The target is a gamma-glutamylcyclotransferase from Ulvibacterium, or possibly one domain of it, with this sequence: MEYLFTYGTLQENEIQLNLFKRKLKGDKDILKGYLLSKNRVYGRYPTVSKTDDTLDSVIGMAYELTPLELKKADAYEGEGYERHRVVLASGKTAWAFMERLD

The starting design is a minibinder of 77 residues: NPNVSDEEMIAIVEELAAMVEDDDYDARELRAFLKPNAEEYAARLEILMKKAEAGEYSEELADNFTFFYTVVKGLLR

Folding the sequences together gives this model.
Amino acid sequence: MEYLFTYGTLQENEIQLNLFKRKLKGDKDILKGYLLSKNRVYGRYPTVSKTDDTLDSVIGMAYELTPLELKKADAYEGEGYERHRVVLASGKTAWAFMERLD
Amino acid sequence: NPNVSDEEMIAIVEELAAMVEDDDYDARELRAFLKPNAEEYAARLEILMKKAEAGEYSEELADNFTFFYTVVKGLLR
């Protein structure tokens, strides 16, 4: 099982049902050392920027999912995002999608 | 070519589902395959999803129609 921290549309029930055929098991969690960025992927979708200040944080959900479901999430997030490994306030090691920087 | 048939779309979906499960899976390759025909694929998948709701296809195939429709709609935004 993997963990995915999300702060965007992957939190929506309809999106999860369309992608995974189930509502993922998840808990509220916090990504410390990041802030929601002023930048938007494709002009509308959120991303986060690392600040390394533990007073900065992003609130979201940490979902438990299978490796296959993580591959499906990769397909959904598009070319504008890539996954990064993070450690959440709960102590979970998770993936988080962030703006792809070329 | 202007239109993909139901049968062609089903074959494509089955191949793409296998691609997602493959050890060498790369989401960028999946999107690159879908993007040139995204409008046609979205239109055909919507038709197939409605037929699946009417009971014409297996649950597994219906789930794949919905999954790839969601991905393709994302490419069109």

The site on the target combines helical residues, including N18, L19, L68, K71, K72, D74, A75 and Y76, with loop residues such as K21, R44, Y45, G78, E79 and R100. Each round makes one or more replacements in the baseline, meaning the best binder so far. All structures and outcomes here come from computation, and none has been measured in an experiment.

Q: What happens in round 1, with A to V at position 27 and V to M at position 71?

A: Computed binding goes down sharply. In the baseline, the binder's A27 in helix 2 rests against target D74, and its V71 in helix 4 against target A75. Both replacements add bulk, which may crowd a close fit, but the variant has no reliable pose and neither can be blamed alone.

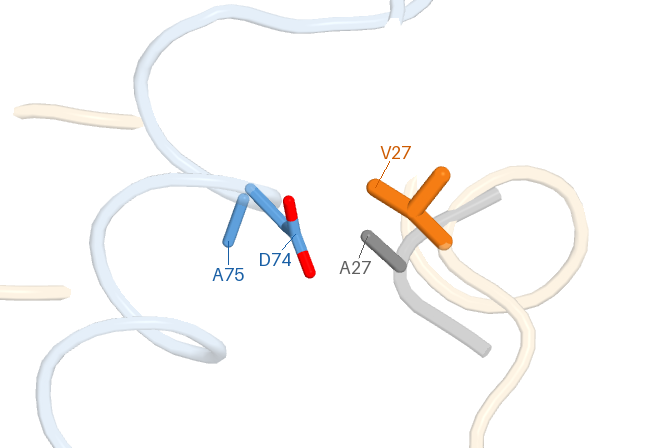
A to V at position 27 near target D74 and A75, with the old side chain gray, the new one orange and target residues blue. In every panel, a dashed line is a polar contact in that particular model; a bond that most other predictions lack is treated as absent in the text.

Q: Round 2 tries F to L at position 67 and R to S at position 77. How does it fare?

A: It sends computed binding down. The binder's F67, in helix 4, lies against target L19 and K72, while its loop residue R77 meets target Y45. Smaller side chains would plausibly cover less of these surfaces, though the new complex is too uncertain to show it.

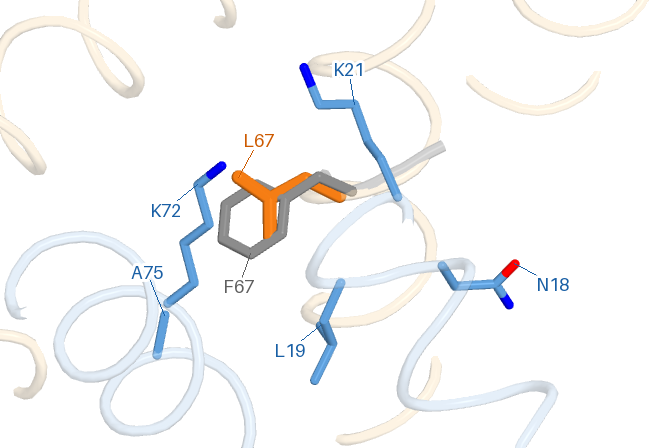
F to L at position 67, near target L19, K72 and A75.

Q: What does D to E at position 22 do in round 3?

A: Computed binding holds about level, so the baseline stays. This binder loop residue hydrogen-bonds to target K71 through its backbone, which either amino acid can do. A salt bridge also appears between binder K35 and target E79, without a net benefit.

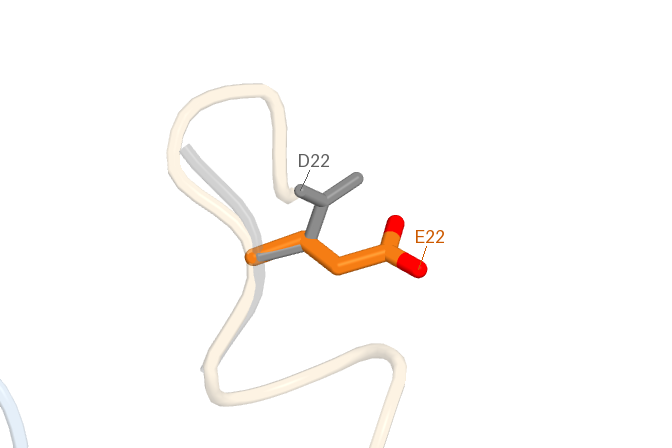
D to E at position 22 of the binder.

Q: How about F to R at position 67 with V to Y at position 71, in round 4?

A: Computed binding falls a long way. The binder's nonpolar contacts with target L19, K72 and A75 would now have to accommodate a charge at one position and a large ring at the other. Either could be disruptive, and no dependable pose emerges.

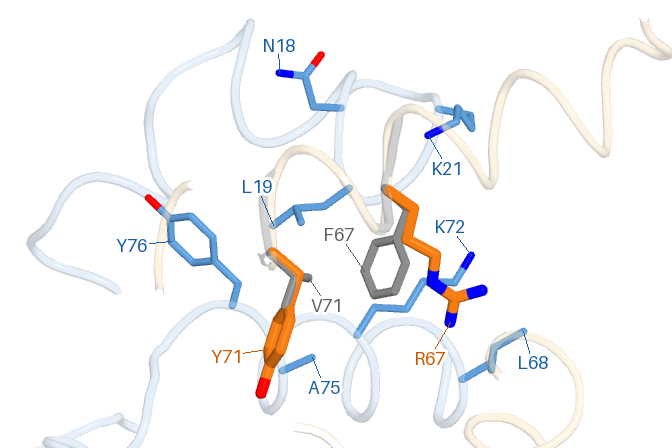
F to R at position 67 and V to Y at position 71, laid onto the baseline's pose near target L19, K72 and A75.

Q: Round 5 combines E to R at position 21, Y to T at position 25 and F to M at position 67. What follows?

A: Computed binding goes down. In the baseline, binder E21 in helix 1 only grazes target L68 and K71, while Y25 in the following loop leans on K71 and hydrogen-bonds to its backbone. Losing the rings at 25 and 67, or adding positive charge near a lysine, could hurt, but the new contacts cannot be established.

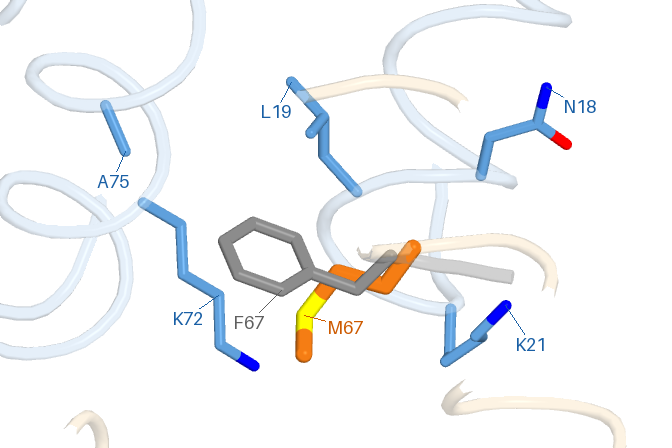
F to M at position 67, near target L19 and K72.

Q: What comes of D to L at position 63 in round 6?

A: There is a large drop in computed binding, and the binder is no longer placed with confidence. Its D63, in helix 4, sits against target K21 in the baseline. Since leucine is similar in size but nonpolar, a likely explanation is that the lysine favors an acidic partner.

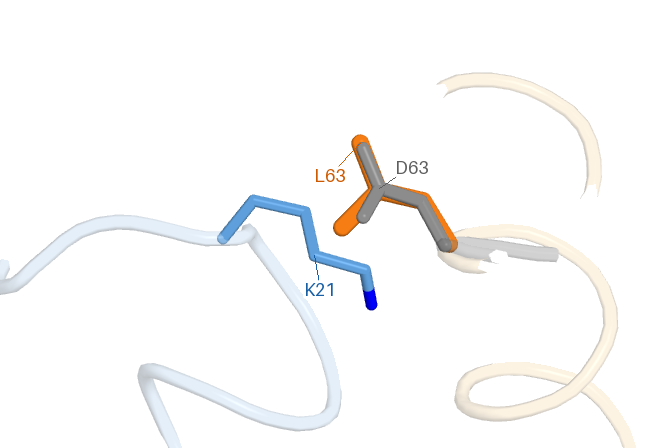
D to L at position 63, laid onto the baseline's pose beside target K21.

Q: And R to N at position 31 with T to I at position 70, in round 7?

A: Together they lower computed binding. Binder R31, in helix 2, hydrogen-bonds to the backbone of target D74 and lies along G78 and E79. Binder T70, in helix 4, nestles among target N18, L19 and Y76. Asparagine has less reach and isoleucine swaps a hydroxyl for bulk, but without a trustworthy pose the cause stays open.

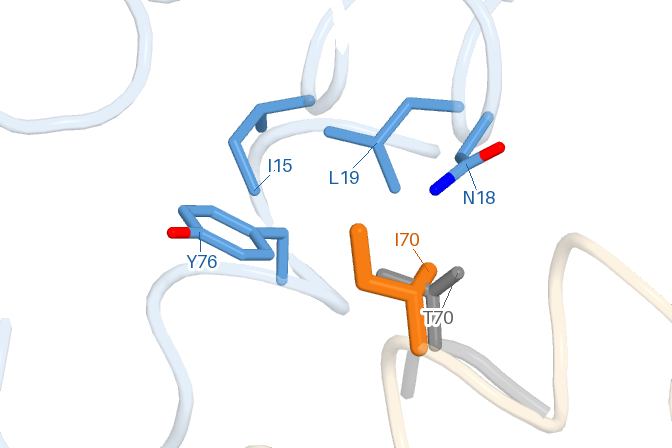
T to I at position 70, among target I15, N18, L19 and Y76.

Q: Round 8 tries Y to F at position 25. What is the effect?

A: Computed binding goes up, and this becomes the baseline. The ring stays against target K71, although removing its hydroxyl ends the hydrogen bond to that residue's backbone. Binder R77 also leaves target Y45. The useful feature seems to be the ring along the lysine's hydrocarbon stem, and the hydroxyl may not have repaid the cost of leaving water.

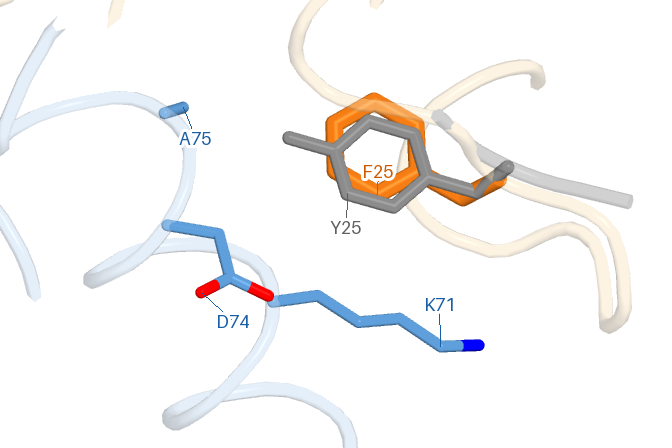
Y to F at position 25, beside target K71, D74 and A75.

Q: What do V to I at position 20 and R to Q at position 31 bring in round 9?

A: They raise computed binding, and both are kept. In helix 1, binder I20 reaches target K71, which valine only brushed. Binder Q31 still meets target G78 but hydrogen-bonds to the backbone of A75 instead of D74, and binder R28 settles against target E79 and R100. Glutamine also removes a positive charge near target R100, so better packing, less repulsion or both may be responsible.

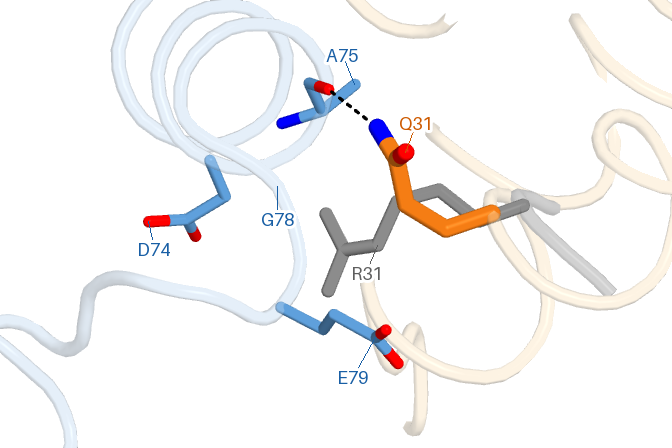
R to Q at position 31, near target D74, A75, G78 and E79.

Q: Round 10 pairs E to N at position 21 with T to S at position 66. How does that turn out?

A: Computed binding declines. Binder E21 now has a backbone hydrogen bond to target K71, which N21 lacks, and binder I20 loses its contact there too. In helix 4, S66 hydrogen-bonds to target K21, whereas threonine rested on target N18. The new bond apparently fails to offset the losses.

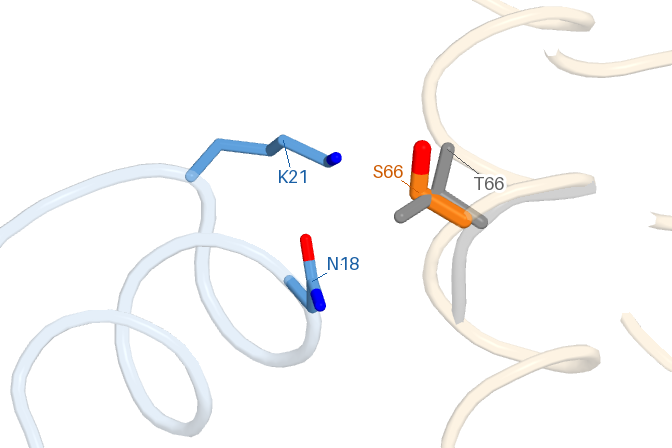
T to S at position 66, beside target N18 and K21.

Q: What about round 11, with I to V at position 10, G to N at position 74 and L to I at position 75?

A: Computed binding rises, and all three enter the baseline. Binder N74, in helix 4, lies against target Y76 and hydrogen-bonds to its backbone, where glycine made no lasting contact. That is the most visible explanation, but it is not isolated. Binder positions 10 and 75 have no consistent contact with the target before or after, yet could affect the binder's own fold.

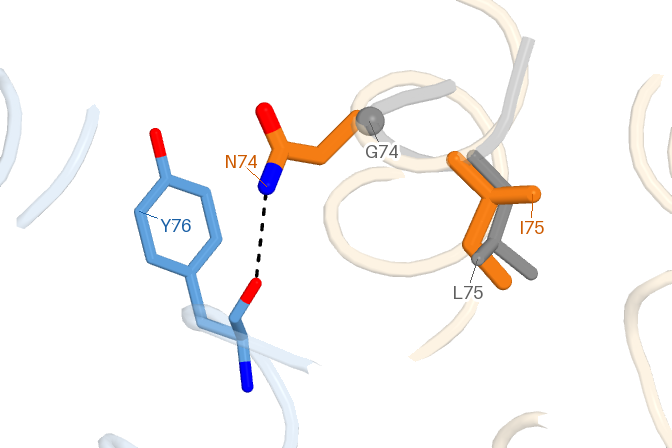
G to N at position 74 and L to I at position 75, with target Y76.

Q: Round 12 makes T to A at position 66 and R to Q at position 77. What results?

A: Computed binding goes down. Binder A66 hardly reaches target N18, on which threonine rested. Binder Q77 only skims target R44 and Y45, losing the backbone hydrogen bond that R77 makes to R44 in this baseline. Both side chains are shorter, and either loss could matter.

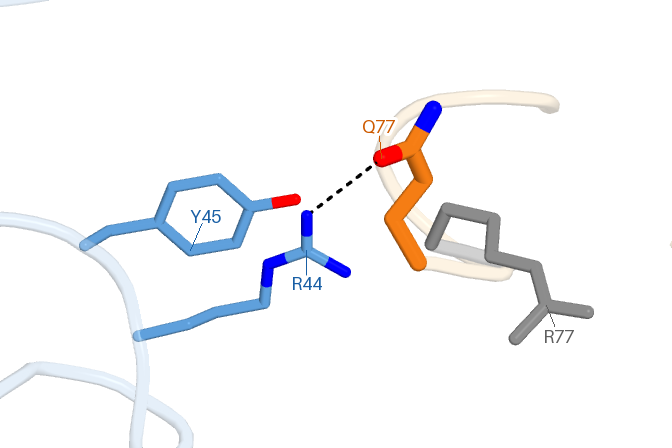
R to Q at position 77, near target R44 and Y45.

Q: How does R to W at position 28 do in round 13?

A: Computed binding barely moves, and arginine stays. In helix 2, tryptophan covers target E79 and R100 as arginine does, adds a hydrogen bond to the backbone of target Y81 and removes a like charge near R100. These contacts look favorable and do not explain the lack of gain.

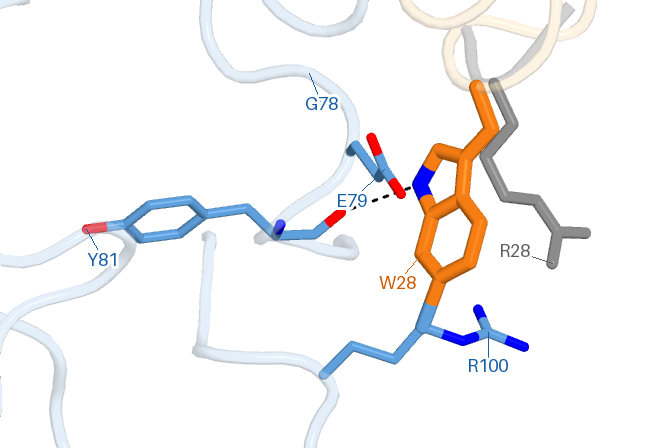
R to W at position 28, among target G78, E79, Y81 and R100.

Q: What does E to L at position 21 do in round 14?

A: It leaves computed binding about where it was and is not kept. Leucine gains contact with target L68, while the backbone hydrogen bond to target K71 and binder I20's contact with K71 disappear. Similar losses occurred in round 10, so either the new packing compensates here or the serine at 66 was the greater problem there.

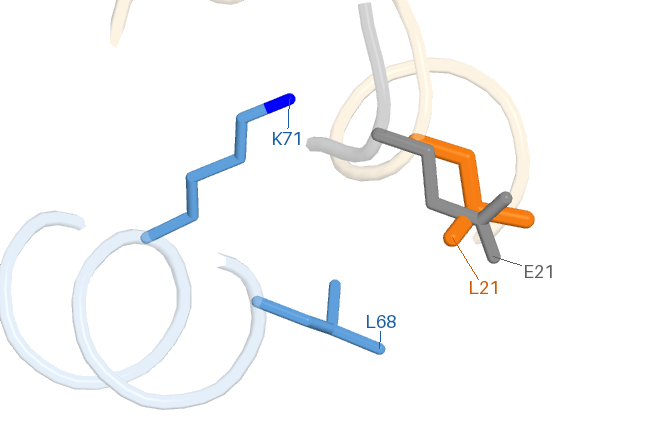
E to L at position 21, beside target L68 and K71.

Q: Round 15 tries L to Y at position 30. What happens?

A: Computed binding drops. This helix 2 position touches target A75 with either side chain, and binder I20 now reaches A75 too. However, binder F25 comes away from target K71, and binder V71 from target A75. The larger ring probably displaces neighbors that already fitted.

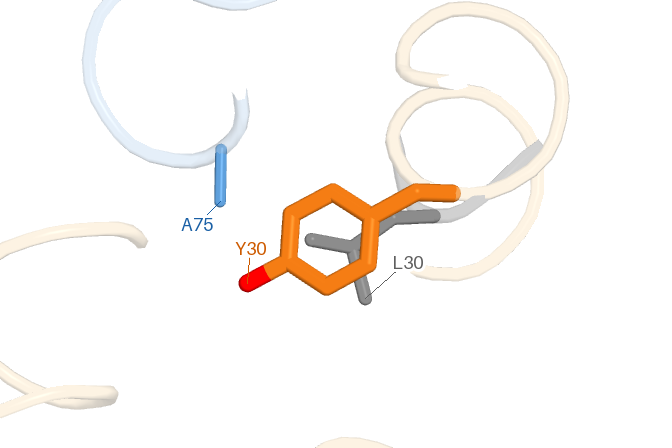
L to Y at position 30, beside target A75.

Q: And F to N at position 67, in round 16?

A: Computed binding goes down steeply. Phenylalanine covers target L19 and K72, whereas the small, polar asparagine makes only glancing contact with target N18, L19 and K21. This round isolates position 67 and suggests that it needs a broad nonpolar side chain, consistent with the earlier combinations containing leucine, arginine or methionine there.

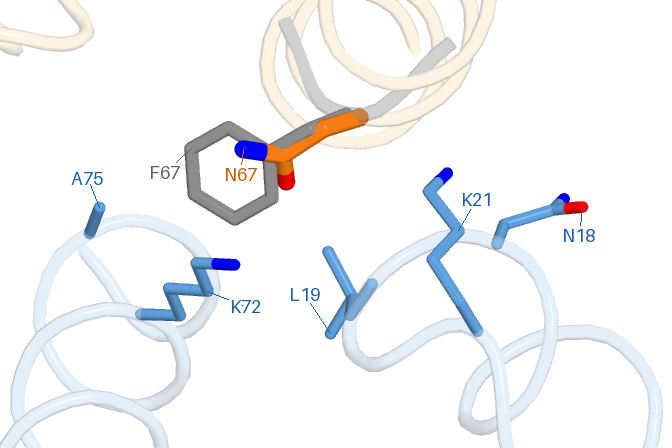
F to N at position 67, near target N18, L19, K21 and K72.

Q: What comes of D to E at position 23 in round 17?

A: There is little change in computed binding, and the baseline stands. Either acid in this binder loop merely brushes target K71, so the extra length seems to offer nothing. Binder R28 loses contact with target E79 at no evident cost.

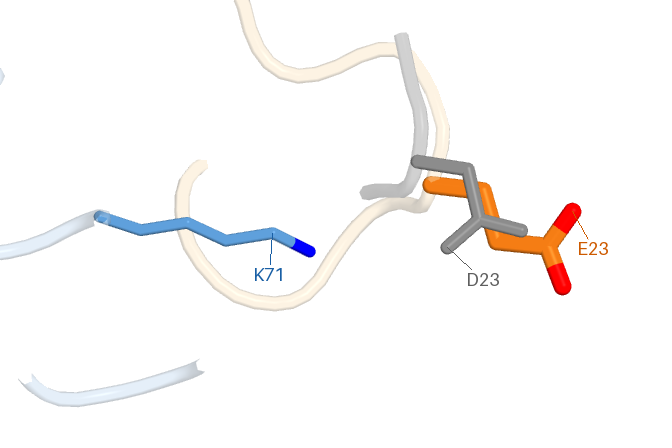
D to E at position 23, near target K71.

Q: Round 18 combines A to V at position 27 with N to S at position 74. How does it fare?

A: Computed binding goes up, and both are carried forward. Binder V27 rests on target G78, where alanine met D74, and binder S74 preserves the packing and backbone hydrogen bond with target Y76. Binder F25 leaves target A75, and binder R28 leaves target E79 and R100, so the contacts give no clear reason for the gain. Valine's acceptance here casts suspicion on the methionine in round 1, although the baseline has since changed.

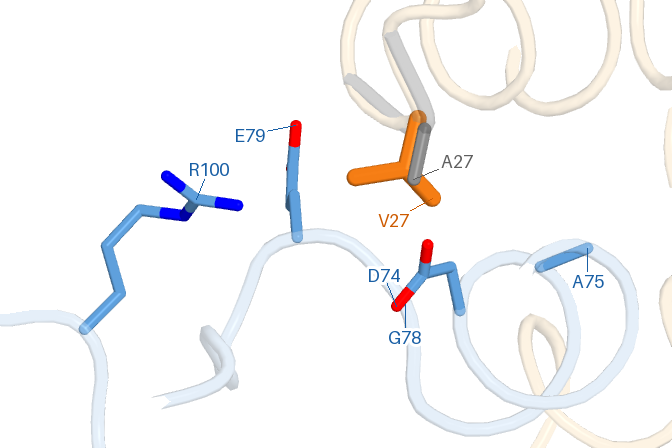
A to V at position 27, near target D74, A75, G78 and E79.

Q: What does D to E at position 23 do on this baseline, in round 19?

A: Computed binding stays much the same, and aspartate remains. Binder D23 now forms a salt bridge with target K71, which glutamate fails to keep, and binder E21's backbone hydrogen bond to K71 goes as well. These polar contacts may add little, perhaps because water competes for them.

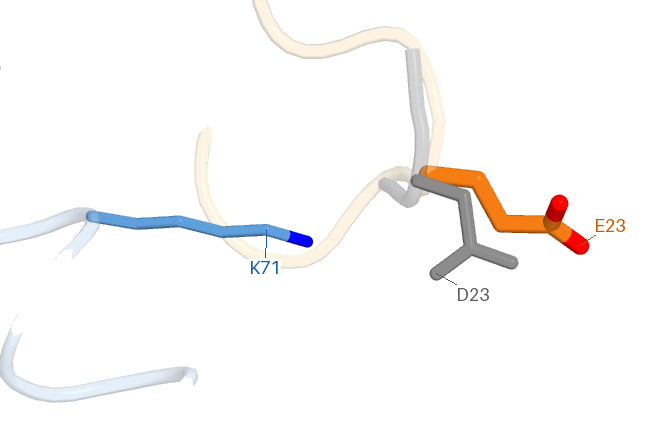
D to E at position 23, beside target K71.

The best design overall comes from round 18, with computed binding far above the start and a confidently predicted interface. It carries V10, I20, F25, V27, Q31, S74 and I75 in place of the original residues: NPNVSDEEMVAIVEELAAMIEDDDFDVRELQAFLKPNAEEYAARLEILMKKAEAGEYSEELADNFTFFYTVVKSILR

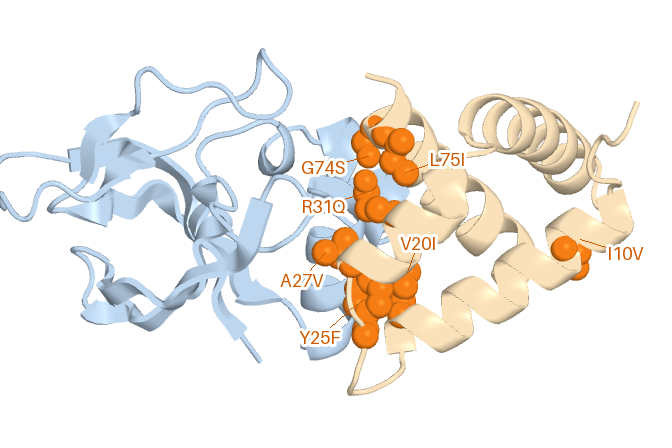
The final complex, with the target pale blue, the binder pale orange and side chains that differ from the start as orange spheres.

The predictions favor a binder whose helix 4 fits closely against the target's helices. The clearest preferences, each tested by a lone replacement, are an acidic D63 facing target K21 and a large nonpolar F67 over target L19 and K72. Evidence from combined replacements supports keeping compact, branched side chains nearby: T66 on target N18, T70 among target N18, L19 and Y76, and V71 on target A75. A small polar residue at binder position 74 can bond to the backbone of target Y76.

Elsewhere, the favored design sets nonpolar I20 and F25 against target K71, L30 on target A75, and V27 and a neutral Q31 by target G78. Binder positions 21, 22, 23 and 28 each accept at least one alternative with little change in computed binding. The predictions argue against removing the acid at binder position 63 or the ring at 67, shrinking 66, and adding bulk at 30 or 71. They also give no reason to pursue an extra hydrogen bond at the expense of packing that already fits.